Reshaping a nanobody against a DUF2267 protein

The starting design was a 119-residue nanobody that lay across a largely helical surface of its target, a DUF2267 domain-containing protein from a Patescibacteria bacterium. Everything said here about structure and binding comes from computation rather than experiment.

Target: MSTSGTPLEKIIDALELDQLPADEQEEIMSDIGALIFQSTMMNLMQVMDPETKEEFGKMVESDASEDEVSAFISSRVPNSDTIVQSTIDEMVDDILAVTGPVAA

Starting nanobody: EVQLLESGGGLVQPGGSLRLSCAASGRIFSIIRMAWFRQAPGKERELVSEIGLGGSTNYADSVKGRFTISRDNSKNTLYLQMNSLKPEDTAVYYCNAIPLSPDGLGEYWGQGTLVTVSS

Predicted starting complex, target first:
């Protein structure tokens, strides 16, 4: 396995989820993924100017599809891909920090 | 809820070329990793190539210099350009993706597309 692994692989390994029944593993991954998504949205909003943030908020309150949200982000938030990736990396690092030395 | 659909497979002579496509649909905000795997008859599934959200790529040694992975984030579509095809490339090719959505992270697989390289 690569030392960098995918974010999914890193989370599964750090939390030893592969030792759980499949339905428990899916539930935990769903919860972690929802937190990652929320953190990503917050970090993207923090770099929006007030006008863009207002438009984004209205879009989220409406029935906008994920495709529409993604297109809005891509066009209005420069470096959005970087923000998404760094948010995921930070969340993985936080999980690793909690699970690693705590056992000692 | 996320679906991956491969296309572009077929029969081709050695030295020929094919271009595979994989369209992702469903509740997707962003796809943080996409990859091509293949499985030849009687063999285990193996990674062919992968591409990250920022465009970083990785290739199996057996395909380096012959295959090119790419993605179009605006269409959530993954591509594999396969050149200088050999009989050893005969396999079912599978699309694999890790999308981020409001429901979280998950790993999804397509149904596969058959590539046959034969004279």

Residues are numbered sequentially along each chain, not by an antibody scheme. In CDR1, the binder's F29 nestled among target F37, M41, L44, V69, S70 and I73, with a backbone hydrogen bond to S70, while R27 formed a salt bridge with target E66. L53 in CDR2 rested on target D81 and V84. In CDR3, L100 and P102 leaned on target F37, and D103 made a backbone hydrogen bond to target S30.

The first variant carried P102→R and L105→F, both in CDR3, and its predicted complex appeared less stable than that of the starting design, the current lead. P102 had sat against target F37 and E66, while L105 had grazed M29, G33 and I36. The variant could not be placed reliably, so neither mutation could be singled out.

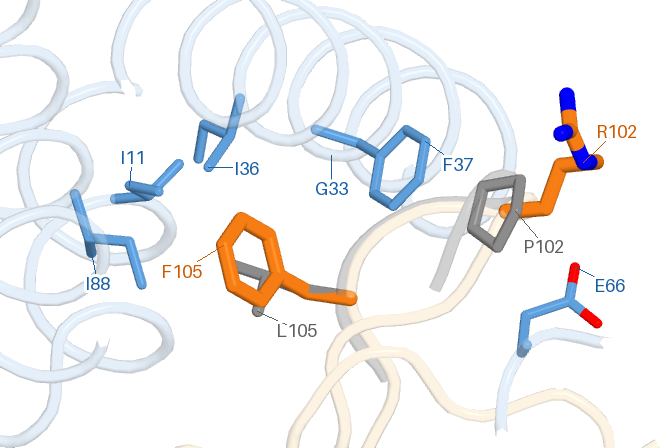
P102→R and L105→F laid onto the earlier pose near target I36, F37 and E66, with old side chains gray, new ones orange and target residues blue. Dashes in these pictures mark polar contacts in a single prediction; a bond that most other predictions lack is treated as absent in the text.

Pairing L105→F with S30→R in CDR1 made the binder less sticky in the prediction. The binder's S30 had no steady contact to lose, and again no dependable pose emerged. The cause could have been the shared phenylalanine, the added arginine or both.

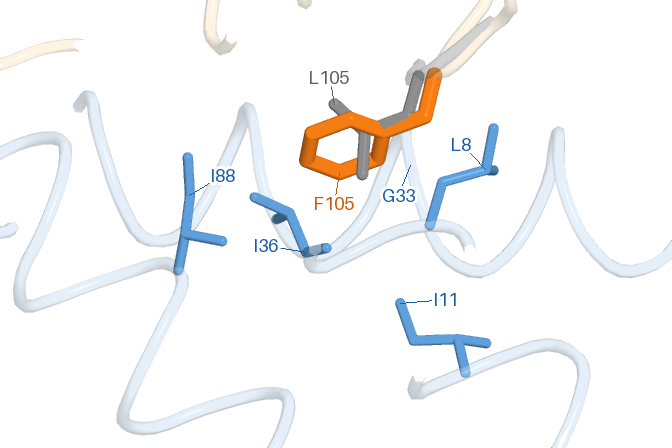
L105→F laid onto the earlier pose near target L8, I11 and I36.

After F29→S and P102→L, predicted binding deteriorated. The model could not settle on a pose. A small, polar serine would probably leave the hydrophobic pocket around F29 unfilled, although the leucine's effect could not be separated out.

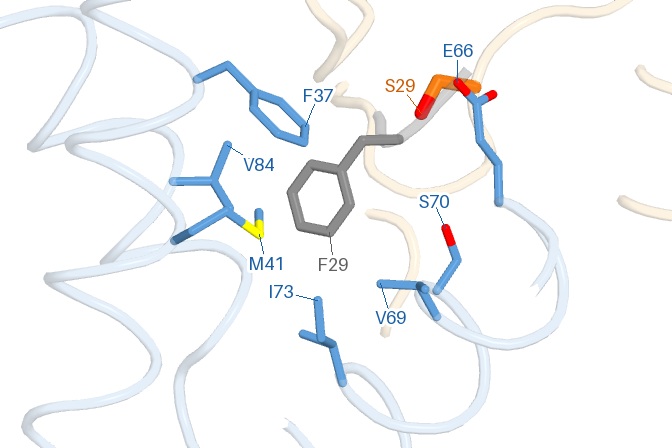
F29→S among target F37, M41, V69 and I73.

R33→D in CDR1, together with G104→Y in CDR3, was predicted to be neutral for binding. Position 33 traded target T6 for P7, and the tyrosine only brushed target E26, M29, S30 and G33. Small gains at binder L53, L100 and L105 came alongside F29 losing target L44. Neither mutation was kept.

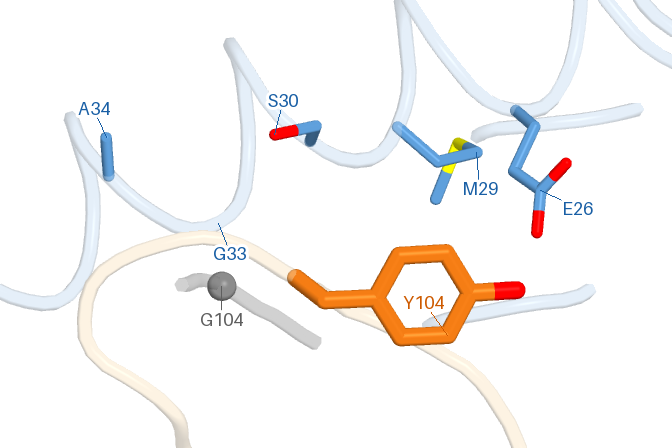
G104→Y beside target E26, M29, S30 and G33.

Carrying D103→S, the modelled complex appeared about as stable as the current lead. The backbone hydrogen bond to target S30 faded to a light touch, while binder L100 picked up target I36. The aspartate seemed dispensable, but replacing it offered no advantage, so it stayed.

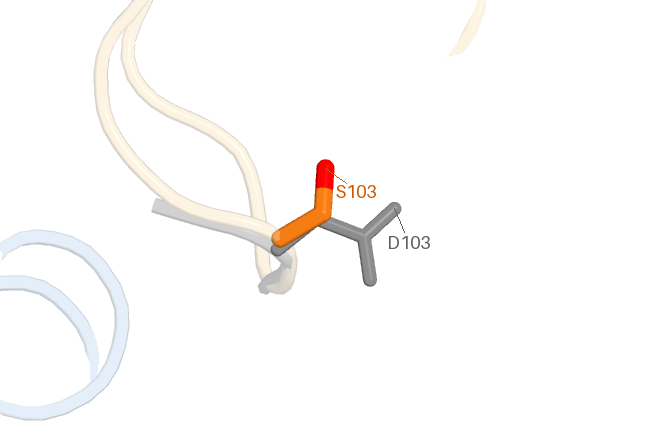
D103→S, with no target residue close enough to be drawn.

G54→V in CDR2, combined with G104→Y, rendered the binder stickier in the prediction. Valine reached target D81, where glycine had made no steady contact. This time the tyrosine settled firmly on target E26, M29 and S30, and binder L100 and L105 gained I36 and M29, respectively. Replacing glycines can add contact surface and stiffen loops, and either may have helped. Both mutations went into the current lead.

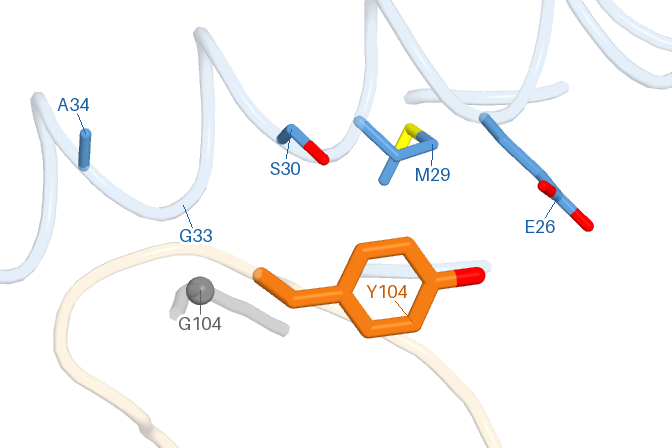
G104→Y against target E26, M29 and S30.

With P102→R alone, predicted binding deteriorated sharply. The proline's seat on target F37 and E66 gave way to no reliable pose. The nearby glutamate might have looked like a partner for arginine, but a flexible, charged chain was probably a poor substitute for a ring against F37.

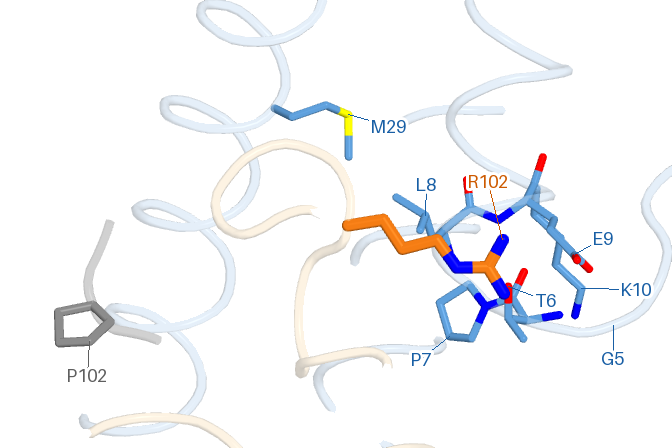
P102→R laid onto the earlier pose, with target T6, P7, L8 and M29 drawn.

Y104→R with E107→L was strongly unfavorable for predicted binding. The tyrosine had covered target E26, M29 and S30, whereas E107 had only skimmed L8. Losing the ring seemed the likelier cause, but the pair was tested together and gave no trustworthy pose to inspect.

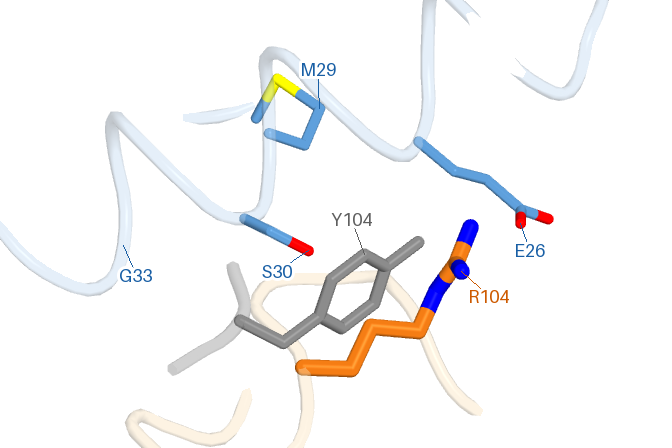
Y104→R laid onto the earlier pose near target E26, M29 and S30.

Carrying R33→D and L105→F, the computed complex appeared more stable than the current lead. Position 33 loosened from target T6, now only brushing T6 and P7. L105 had rested on target M29 with a backbone hydrogen bond. Phenylalanine gave up that bond but spread across L8, I11, M29 and I36, a hydrophobic patch well suited to a large ring. That was a plausible source of the gain, though the aspartate may have contributed. The earlier variants with L105→F had each added an arginine and lacked V54 and Y104, so context evidently mattered. Both mutations were carried forward.

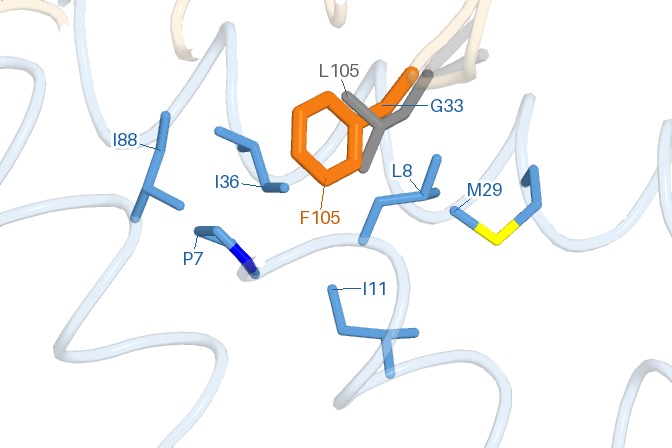
L105→F among target L8, I11, M29 and I36.

D33→K left the binder far less sticky in the model, with no credible pose. The aspartate's faint contacts with target T6 and P7 did not explain so large a drop. The target's overall acidity might have been expected to welcome lysine, yet a simple dislike of positive charge did not fit either, since earlier leads had held arginine here.

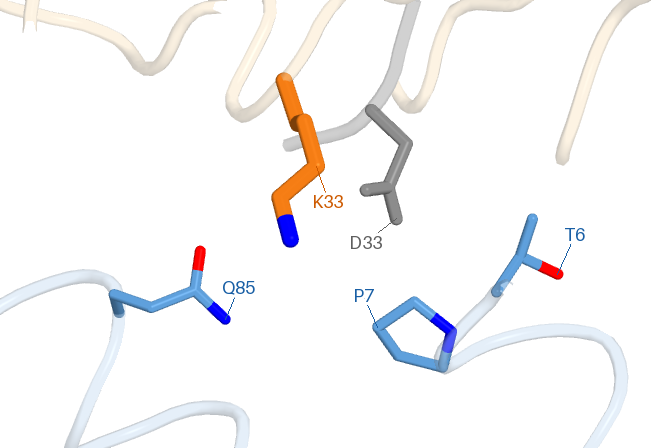
D33→K near target T6, P7 and Q85.

Predicted binding after F29→E deteriorated greatly. The glutamate left the pocket that phenylalanine had filled and merely grazed target E66. The whole pose shifted: binder R27 lost its salt bridge to target E66, I32 left I88, and L53 moved from D81 to S70. New contacts from the framework, including a salt bridge between binder R45 and target E9, did not compensate. Burying a charge is costly, and F29 appeared to have been anchoring the orientation.

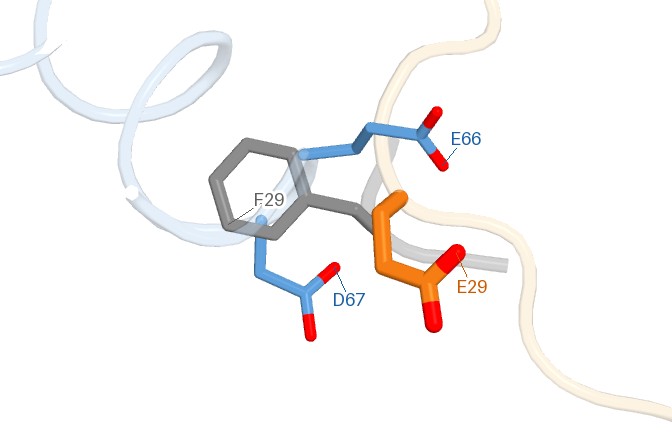
F29→E near target E66 and D67, with the old binder laid onto the new pose.

P102→R, tried on the updated lead, was strongly unfavorable for predicted binding. Once more, the contacts with target F37 and E66 were replaced by no convincing pose. Having D33 and F105 in the binder did not make arginine tolerable.

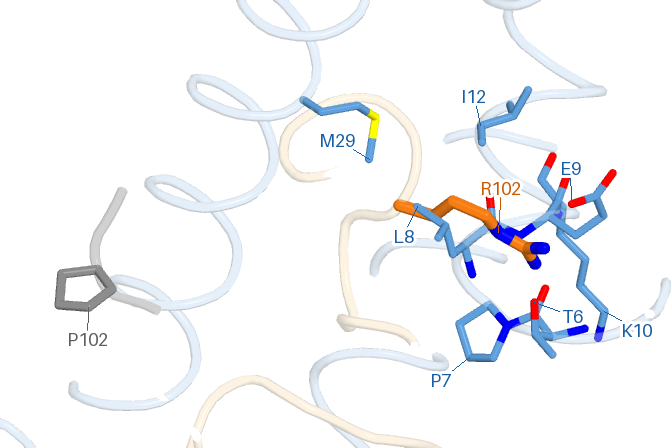
P102→R laid onto the earlier pose, with target T6, L8, E9 and M29 drawn.

With V54→Y and P102→D, the modelled complex appeared far less stable than the current lead. The tyrosine reached beyond target D81 to S70, I73, S74 and S80, and added a backbone hydrogen bond to D81. However, D102 kept F37 but lost E66, binder Y104 slipped off target M29 and S30, and F29 lost L44. The aspartate may have been repelled by E66, or the bulky tyrosine may have tilted the binder. A wider footprint in one loop did not make a better interface.

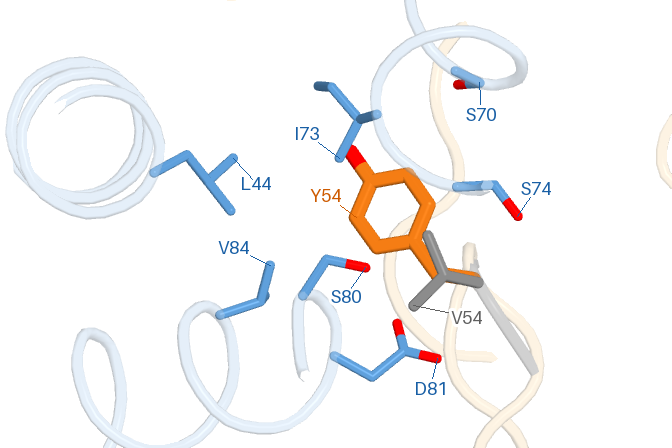
V54→Y near target S70, I73, S74 and D81, with the old binder laid onto the new pose.

S101→Y plus Y104→W rendered the binder much less sticky in the prediction. S101 had lain lightly against target G33 and F37, and Y104 had fitted over E26, M29 and S30. Enlarging both may have crowded CDR3 against the helix, but without a reliable pose that remained a guess.

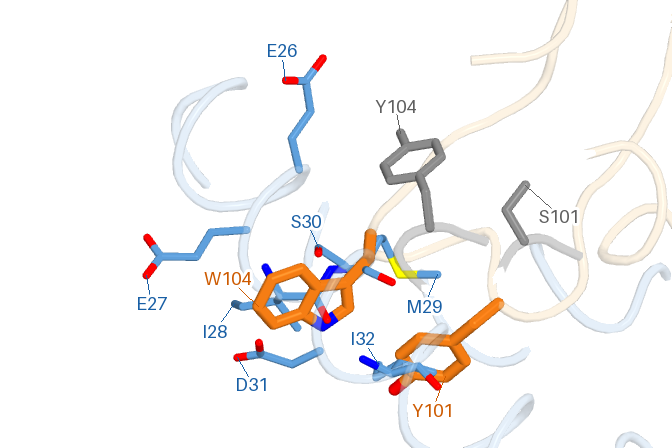
S101→Y and Y104→W laid onto the earlier pose near target E26, M29 and S30.

After Y104→I alone, predicted binding deteriorated steeply, and the binder could not be placed with any certainty. Hydrophobicity by itself was apparently not enough. Tyrosine's flat ring and polar tip may suit the mixed surface of target E26, M29 and S30 better than a branched chain. Glycine had been workable here in earlier leads, so a poor fit might cost more than having no side chain.

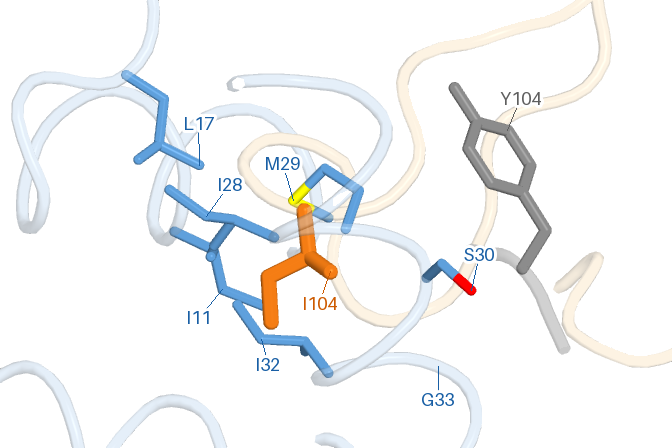
Y104→I laid onto the earlier pose near target I28, M29, S30 and G33.

P102→F was favorable for predicted binding. Phenylalanine kept the proline's contacts with target F37 and E66, extended to A64, S65 and V69, and gained a backbone hydrogen bond to E66. Binder F29 adjusted, exchanging target L44 and I73 for E66 and V84, while L100 gained G33. A larger uncharged ring seemed to fill this site more completely, where variants with arginine or aspartate had fared badly. The mutation was kept.

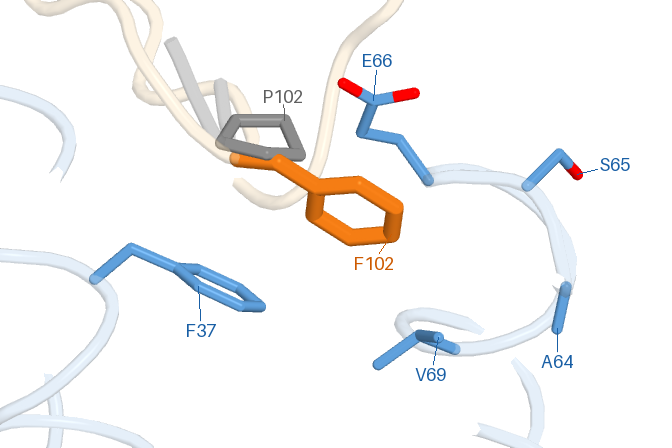
P102→F against target F37, A64, S65, E66 and V69.

That variant was the best overall. It carried R33→D, G54→V, P102→F, G104→Y and L105→F, and was predicted to bind far better than the starting design, with a confidently modelled interface.

Final nanobody: EVQLLESGGGLVQPGGSLRLSCAASGRIFSIIDMAWFRQAPGKERELVSEIGLVGSTNYADSVKGRFTISRDNSKNTLYLQMNSLKPEDTAVYYCNAIPLSFDYFGEYWGQGTLVTVSS

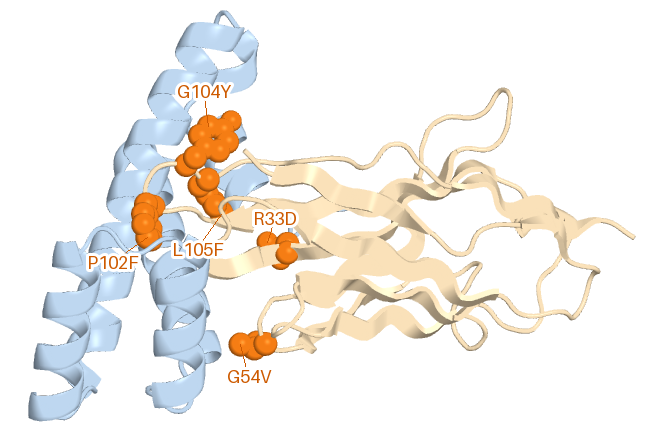
The whole final complex, with the target pale blue, the binder pale orange and the side chains that differ from the start as orange spheres.

Against this target, the predictions favored aromatic side chains at specific sites. Binder F29 anchored the pocket around target F37, M41 and V69, and F102 filled the adjoining site by F37 and E66. Y104 covered target E26, M29 and S30, while F105 suited the hydrophobic patch of L8, I11 and I36, at least in the later designs. In supporting roles, L53 and a compact V54 rested by target D81, position 33 worked with aspartate or arginine, and position 103 tolerated serine.

The predictions argued against charge at binder positions 29 and 102, lysine at 33 and isoleucine at 104. Serine at 29, tyrosine at 54 or 101, and arginine or tryptophan at 104 also deserved caution, though each was only seen alongside another mutation. Despite the target's acidity, the modelled interface favored well-fitted rings over added positive charge.